# Interface mutations in a minibinder against a Restriction_endonuclease_like domain containing protein

The target is a Restriction_endonuclease_like domain containing protein.

Target sequence: MAATPEKKVKNKVVEVLKAHGVYYFFPATYGMGRSGVPDIICCYQGRFLAIECKAGAGKTTALQDRELDLIKKAGGVQMVVNEKTVGEVAVLLNVMKKTELSCK

Starting binder sequence: ESILERVIKRAEKFIKEYSEKELEKKIEKLQKRLKKKHGDNIFTILELMAQVLATDEDKEFIEDIIEEMEDKIDEDLRKLGALLLAREKIIAAQ

The predicted pose of the binder on its target:
């Protein structure tokens, strides 16, 4: 079965996450729990990171926007990516590594 | 003089002019105006870069990233970067 365009974006993001050693998982609600939860939930360098994947001109829903705003207000990092912006995930992770919370 | 050096100098002027609360309002207003052209991802990246720069420990790393993105960082994004850096330096000094 061929992957959807959005799934292909998600797979590319996961490749970047693996390359950087990011802890991640895909929340599953099965119609229960919170609506609009981002596709990928991560912990990197002690920080919460959430990534929402979209294909092409696809846009976040109002429910997705609400969840992303709540994450940002809680101090988490969040990003919405498509085929053209997957590369920005690597830039984000490199900068996040420099904001590491542990003292040196 | 590099883009980053100009941004740092501009941030130092903003620190002298504005409180943290005033900077937050200016940042929010500017981001709303710029969202259509630039999207949100660059704002997130700039905010994290400002956090790094507030410590001065990794300036060269940030300079390298800015040089790679030079043609994508217009004058409005440079202003946003300076406002973000000013806010972060005020927070770090508290």
């Amino acid at each position: 079965m061929a992957a959807t365009p959005e799934k292909k974006v998600k797979n590319k993001v996961v490749e970047v996450l693996k390359a950087h050693g990011v802890y991640y998982f895909f929340p599953a609600t099965y119609g229960m729990g919170r609506s609009g939860v981002p596709d990928i939930i991560c912990c990197y360098q002690g920080r919460f990171l959430a990534i929402e994947c979209k294909a092409g001109a696809g846009k976040t829903t109002a429910l997705q926007d609400r969840e992303l705003d709540l994450i940002k207000k809680a101090g988490g990092v969040q990003m919405v990516v498509n085929e053209k912006t997957v590369g920005e995930v690597a830039v984000l992770l490199n900068v996040m590594k420099k904001t590491e919370l542990s003292c040196k | 003089e590099s883009i980053l050096e100009r941004v740092i100098k501009r941030a130092e002027k903003f620190i002298k002019e504005y409180s943290e609360k005033e900077l937050e309002k200016k940042i929010e207003k500017l981001q709303k105006r710029l969202k259509k052209k630039h999207g949100d991802n660059i704002f997130t990246i700039l905010e994290l870069m400002a956090q790094v720069l507030a410590t001065d420990e990794d300036k060269e790393f940030i300079e390298d990233i800015i040089e790679e993105m030079e043609d994508k960082i217009d004058e409005d994004l440079r202003k946003l970067g300076a406002l973000l850096l000013a806010r972060e330096k005020i927070i770090a000094a508290q």

All structures and outcomes below are computed predictions, not laboratory measurements.

## Binder helix 3 and its flanking contacts

In trial 1, the predicted effect of N41Q/L48I on binding is detrimental relative to the parent (the best design so far, here the starting sequence). Binder Asn41, in helix 3, lies against target Met79 and hydrogen-bonds to target Glu88 and the Val80 backbone. The longer Gln41 loses the backbone bond, while Ile48 adds target Val77 and Met96 to leucine's contacts with Val95 and Leu92. The lost bond may matter, but neither mutation is tested alone.

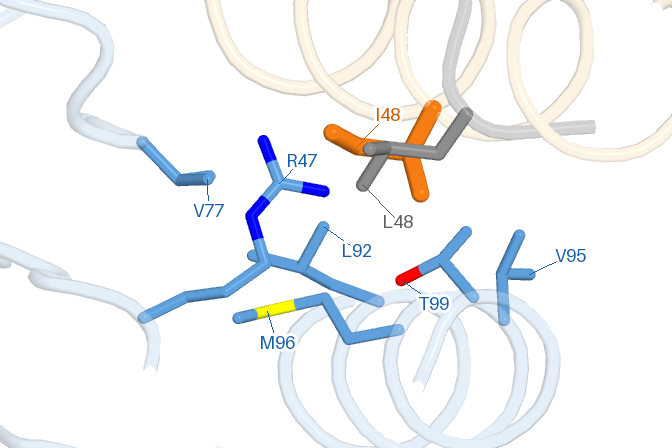
L48I near target Val77, Leu92, Val95 and Met96, with the old side chain gray, the new one orange and target residues blue. The close-ups each come from a single predicted structure, whose polar contacts are dashed; the description keeps to bonds found in a majority of the models.

In trial 2, N41D/D58A is likely a large setback. The binder cannot be placed reliably, so only the parent's contacts offer clues. Asp41 would bring a negative charge beside target Glu88, and Ala58 cannot form the salt bridge that links the binder's loop residue Asp58 to target Lys98.

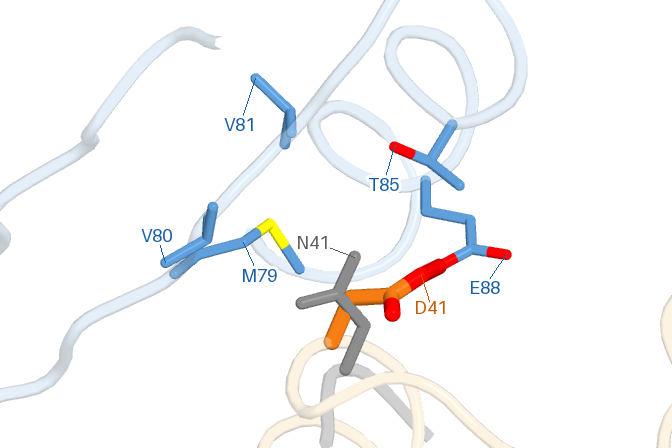
N41D with target Met79, Val80 and Glu88.

Following N41R/F61V in trial 3, the target is predicted to be bound far more weakly than by the parent. Again no dependable complex emerges. Arginine could in principle pair with target Glu88, but may be too large for the asparagine site. Valine also removes the ring that binder Phe61, in helix 4, rests against target Asn94 and Lys98.

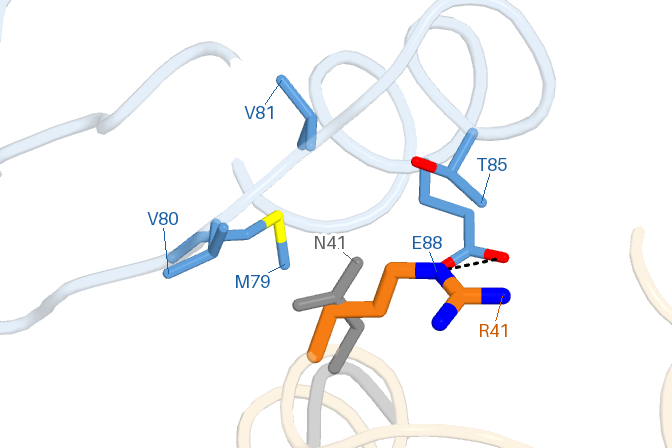
N41R with target Met79, Thr85 and Glu88.

## The middle of helix 3 and the target's hydrophobic patch

In trial 4, the modelled effect of T44S/L48K on binding is unfavorable. Binder Thr44 only grazes the target, whereas Ser44 hydrogen-bonds to the backbone of target Gln78. Lys48 still lies along target Leu92 and Val95, but its positive charge approaches target Arg47, a plausible source of repulsion. Binder Ile45 also loses contact with target Met79.

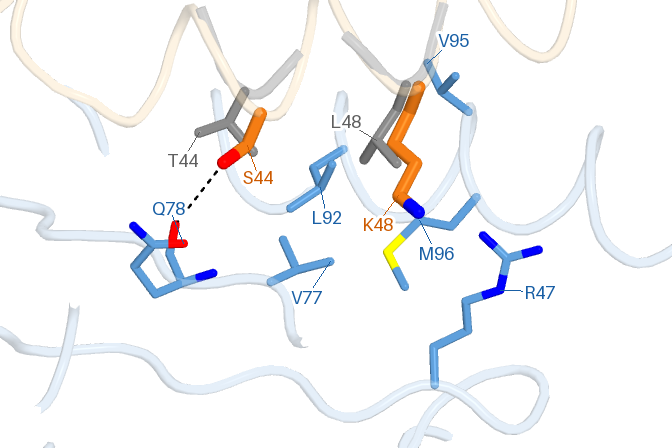
T44S/L48K with target Arg47, Gln78, Leu92 and Val95.

In trial 5, I45T/E47L is probably a step backward. Binder Ile45 sits against target Met79 and Val91, while the smaller, more polar Thr45 only skims the hydrophobic patch. Leu47 gives up the marginal contact of Glu47 with target Lys72. Reduced packing at position 45 may outweigh a new salt bridge between binder Asp56 and target Lys98.

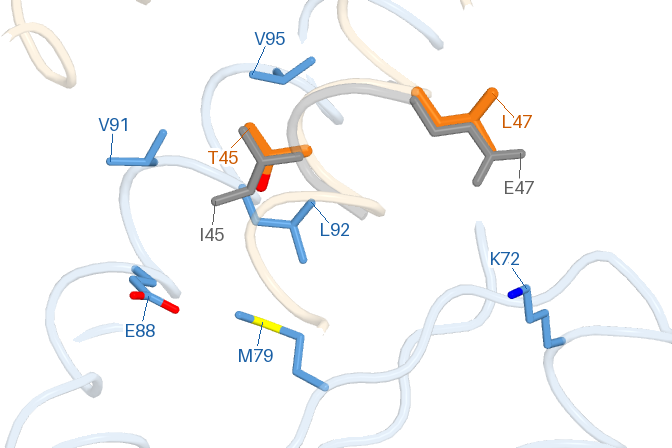
I45T/E47L with target Lys72, Met79 and Val91.

With I45N/L48K in trial 6, binding is expected to be much weaker than the parent's. The variant has no trustworthy placement. Both mutations put polar groups where the parent covers target Met79, Val91, Leu92 and Val95 with aliphatic side chains, presumably making this surface harder to bury.

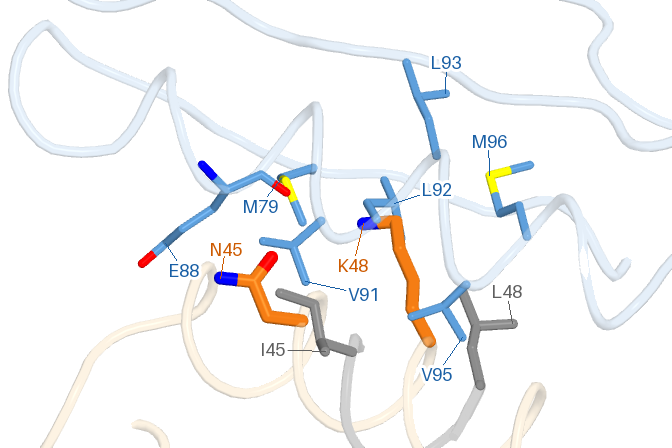
I45N/L48K, laid onto the parent's pose, with target Met79, Val91, Leu92 and Val95.

In trial 7, the predicted effect of I45L/Q51N on binding is neutral, and the parent is kept. Leu45 contacts target Val91, Leu92 and Val95, although binder Leu48 loses the last of these. Asn51 trades glutamine's hydrogen bond to target Arg47 for contact with target Thr99. Position 45 appears to accept another aliphatic residue of equal size.

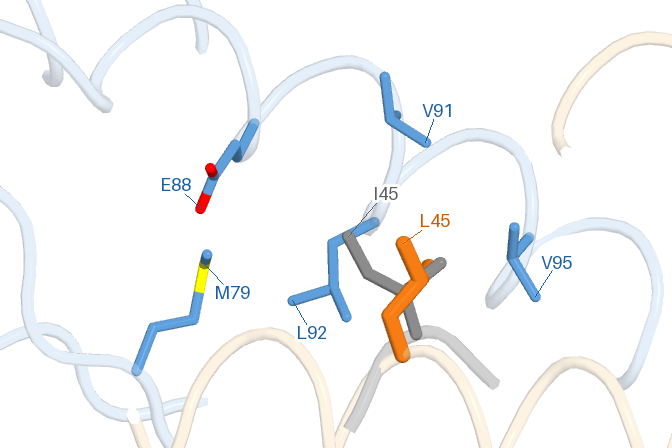
I45L with target Val91, Leu92 and Val95.

In trial 8, E47Q/Q51Y is likely a wash and is not retained. Gln47 makes no persistent contact, and Tyr51 rests on target Thr99 instead of bonding to target Arg47. Salt bridges appear from binder Asp56 to target Lys98 and from binder Lys72 to target Glu88. The Arg47 bond therefore seems either minor or readily compensated.

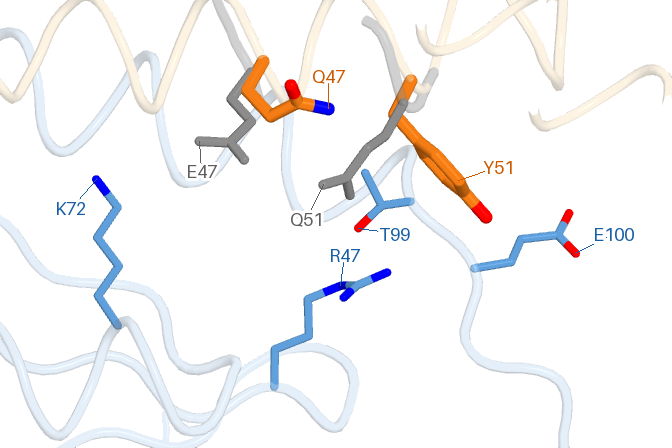
E47Q/Q51Y with target Arg47, Lys72 and Thr99.

## The binder loop and the helices on either side

After Q31W/D58W in trial 9, the target is predicted to be held far less well than by the parent. Binder position 31, in helix 2, has no lasting target contact before or after. Trp58 still touches target Lys98 but cannot form the salt bridge. These contacts do not explain so large a decline.

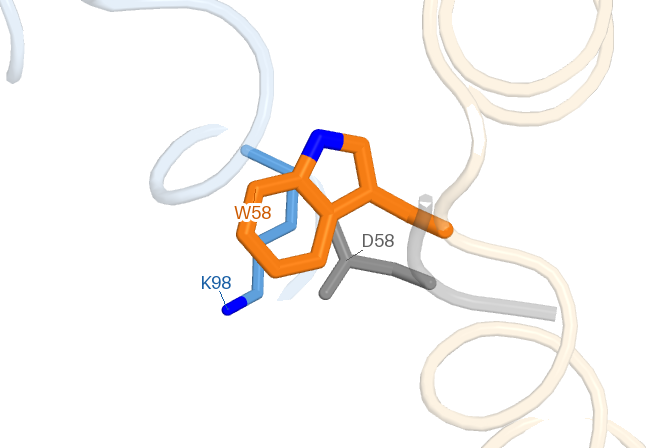
D58W with target Lys98.

In trial 10, the computed effect of E47L/M49E on binding is strongly detrimental. The binding mode becomes uncertain. In the parent, Glu47 is peripheral and Met49 covers target Val95, so Glu49 would face a nonpolar side chain with a carboxylate that is probably costly to desolvate.

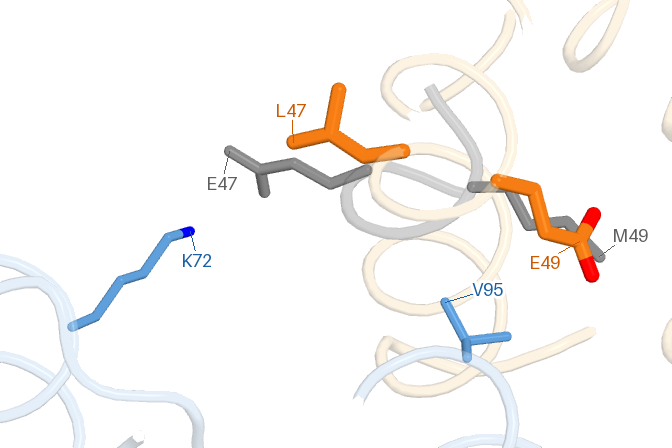
E47L/M49E with target Lys72 and Val95.

In trial 11, N41I/D58E likely makes little difference, and the parent stays. Ile41 gives up asparagine's hydrogen bonds but spreads across target Met79, Thr85, Glu88, Val89 and Leu92. Glu58 preserves the salt bridge to target Lys98. Broader packing can apparently substitute for polar contacts at position 41.

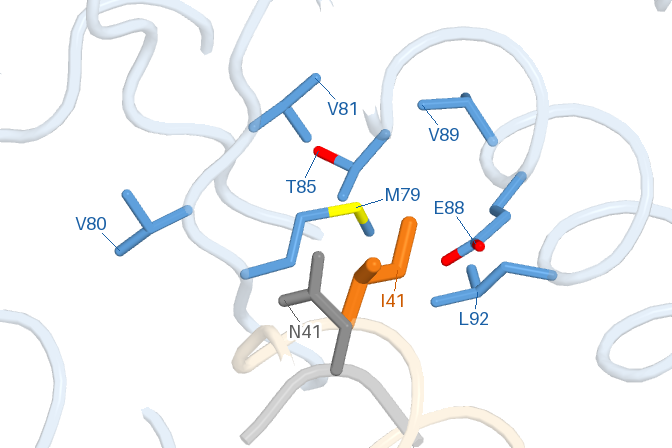
N41I with target Met79, Thr85, Glu88, Val89 and Leu92.

Following I45V/V52Y in trial 12, predicted binding is weaker than the parent's. Val45 touches target Val91 and Leu92 but no longer reaches Met79, while Tyr52 contacts target Lys98 as valine does. The shorter side chain at position 45 may fill the patch less well, although the bulky tyrosine could also contribute.

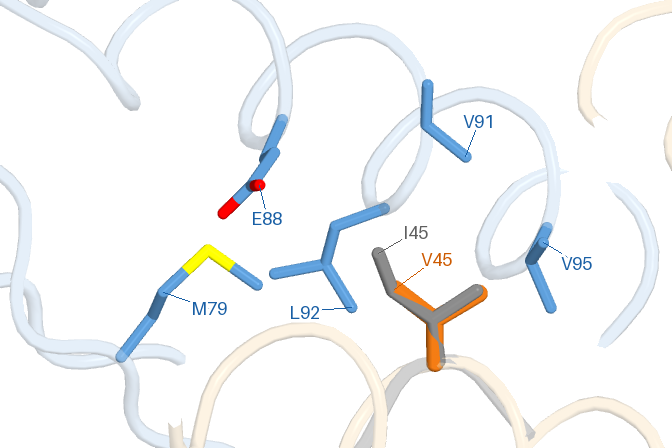
I45V with target Met79, Val91 and Leu92.

In trial 13, the expected effect of D58Y/F61I on binding is detrimental. Tyr58 leaves target Lys98 to lie against target Ser102 and hydrogen-bond to its backbone. Ile61 keeps contact with target Lys98 but loses Asn94. The new contacts seemingly fail to repay the combined losses.

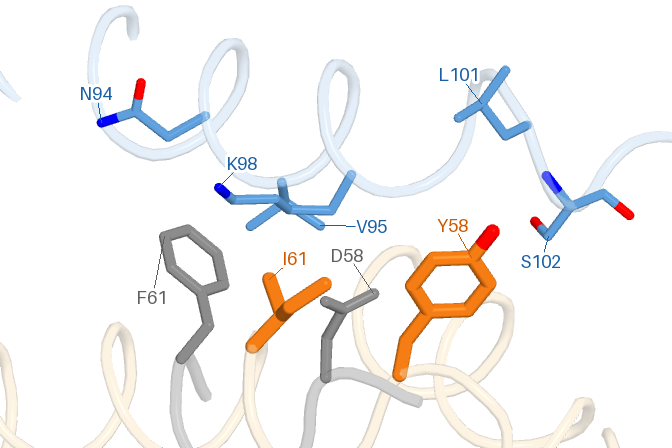
D58Y/F61I with target Asn94, Lys98 and Ser102.

In trial 14, L48I/T55E is likely an improvement, and this variant becomes the parent. Ile48 contacts target Val95 and Met96, where leucine contacts Leu92 and Val95. Neither Thr55 nor Glu55 engages the target steadily, so the contacts give no clear reason for the gain. L48I also occurs in the unfavorable trial 1, which suggests that the accompanying mutation matters.

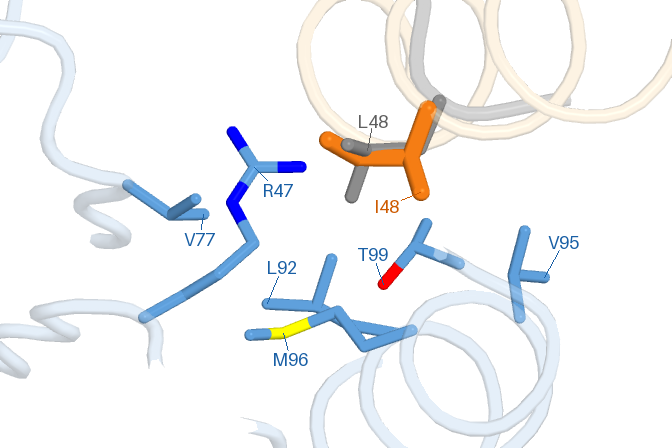
L48I with target Leu92, Val95 and Met96.

With N41K/D58A in trial 15, the target is expected to be bound far more weakly than by the new parent. No reliable arrangement is found. Lysine joins aspartate and arginine in suggesting that position 41 tolerates neither charge, although each comes with a second mutation. Here Ala58 also shortens a residue that, in this parent, touches target Lys98 without a salt bridge.

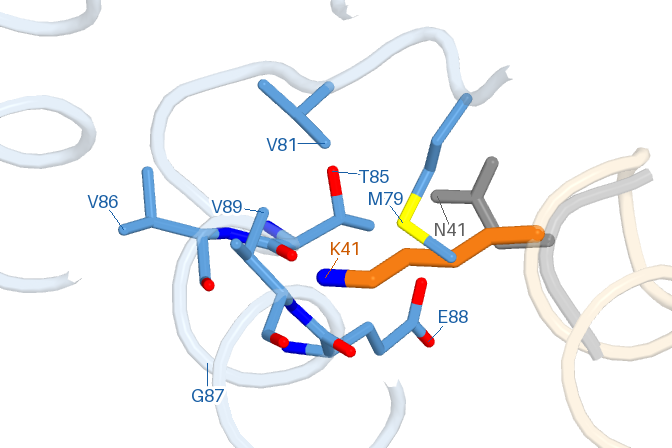
N41K, laid onto the parent's pose, with target Met79, Thr85 and Glu88.

In trial 16, the predicted effect of I48D/D58H on binding is severely detrimental. The position of the binder is unresolved. Asp48 would set a charge against target Val95 and Met96 in place of a hydrocarbon, a likely penalty that cannot be separated from the effect of His58.

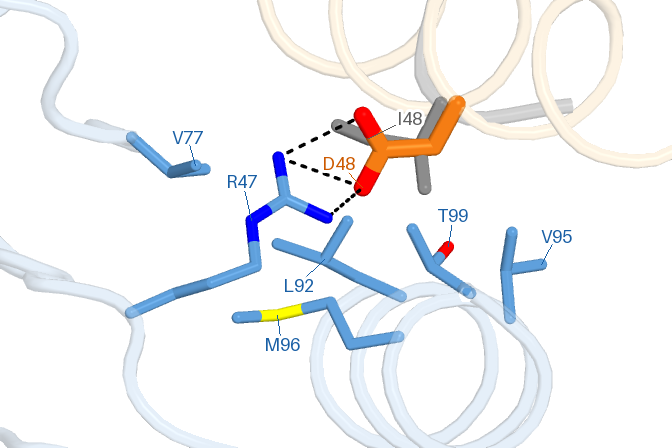
I48D with target Leu92, Val95 and Met96.

In trial 17, T44N/D58Q is probably a major setback. Asn44 engages the target more closely than threonine, touching Val77 and hydrogen-bonding to the Gln78 backbone. Meanwhile binder Ile45 loses target Met79, and Gln58 only brushes target Lys98. Trial 4 shows the same exchange of Met79 packing for a Gln78 bond, but the size of this decline remains unexplained.

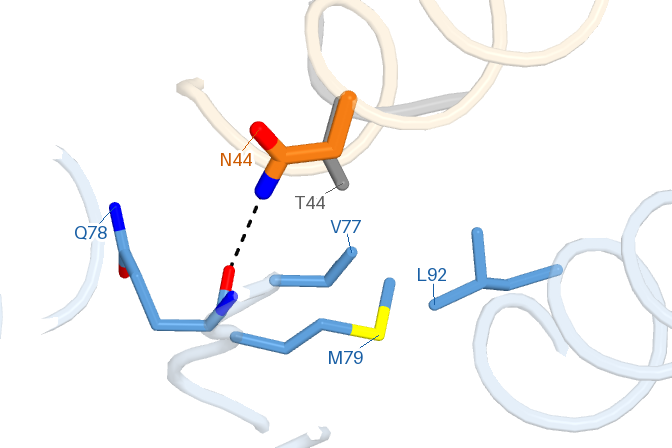
T44N with target Val77, Gln78 and Met79.

Following M49S/D58G in trial 18, the target is predicted to be bound about as well as by the parent, which is kept. Ser49 retains little of methionine's contact with target Val95, and binder Gly58 and Val52 both lose target Lys98. Binder Ile48 gains target Leu92, perhaps in compensation. Neither replaced side chain appears essential in this background.

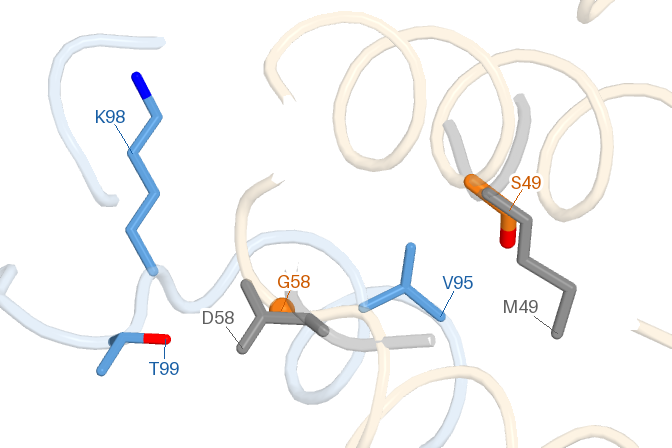
M49S/D58G with target Val95, Lys98 and Thr99.

## Binder helix 4 and the end of the target helix

In trial 19, the predicted effect of F61R/I65V on binding is strongly favorable, and both mutations are carried forward. Where Phe61 rests against target Asn94 and Lys98, Arg61 hydrogen-bonds to the backbone of target Asn94, Val95 and Lys97. The target helix ends here, and the free carbonyls at a helix C-terminus generally suit a positively charged hydrogen-bond donor.

Val65 settles against target Asn94 and Val95, whereas Ile65 makes only glancing contact. Binder Ile48 exchanges target Met96 for Val77 and Leu92, and binder Val52 loses target Lys98. Helix capping by arginine is a plausible source of the gain, but its share cannot be separated from that of Val65.

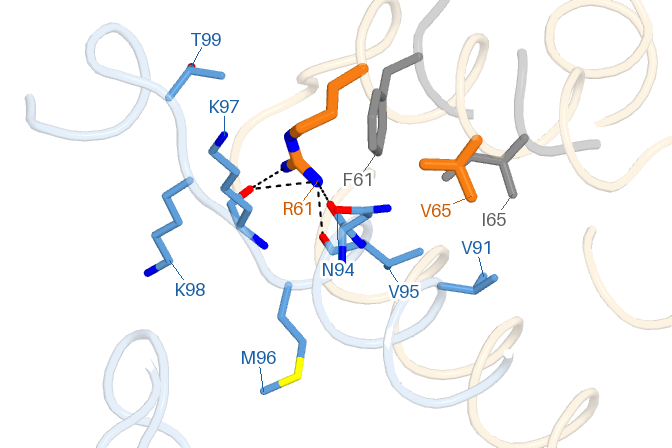
F61R/I65V with target Asn94, Val95, Lys97 and Lys98.

## The interface as a whole

The best design carries L48I/T55E/F61R/I65V. It is predicted to bind far better than the starting design, and its interface is modelled with confidence.

Final binder sequence: ESILERVIKRAEKFIKEYSEKELEKKIEKLQKRLKKKHGDNIFTILEIMAQVLAEDEDKERIEDVIEEMEDKIDEDLRKLGALLLAREKIIAAQ

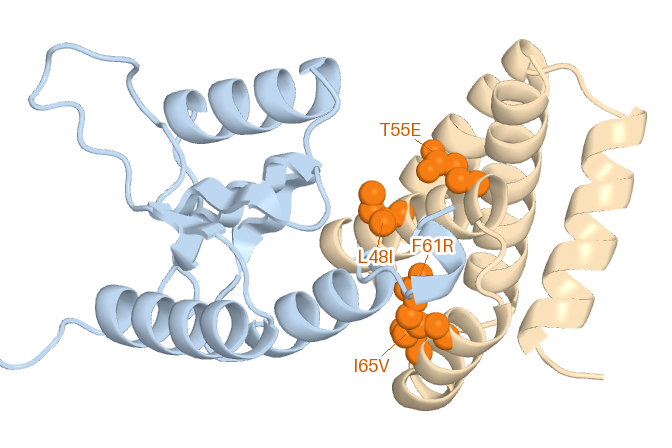
The final complex, with the target pale blue, the binder pale orange and side chains that differ from the start as orange spheres.

The predictions favor a binder that covers the hydrophobic patch formed by target Val77, Met79, Val91, Leu92 and Val95. Isoleucine or leucine at binder positions 45 and 48 suits this surface, supported in the final design by binder Met49, Ile62 and Val65 around target Val95. Every variant with a smaller or polar residue at position 45, or a charge at 48 or 49, fares worse.

At one edge of the patch, the predictions favor a compact, uncharged residue at binder position 41: asparagine to bond with target Glu88 and the Val80 backbone, or isoleucine to pack there. At the other, they favor binder Arg61, together with Val65, reaching the backbone at the end of the target helix. Binder Gln51 and Asp58 hydrogen-bond to target Arg47 and Thr99, respectively, in the final design, but each is replaced in some trials without a predicted loss.

Because all mutations come in pairs, these preferences are inferences. On that footing, the predictions argue against charge at binder position 41, bulky aromatics at 58, and polar or charged groups that displace the aliphatic packing of positions 45 and 48.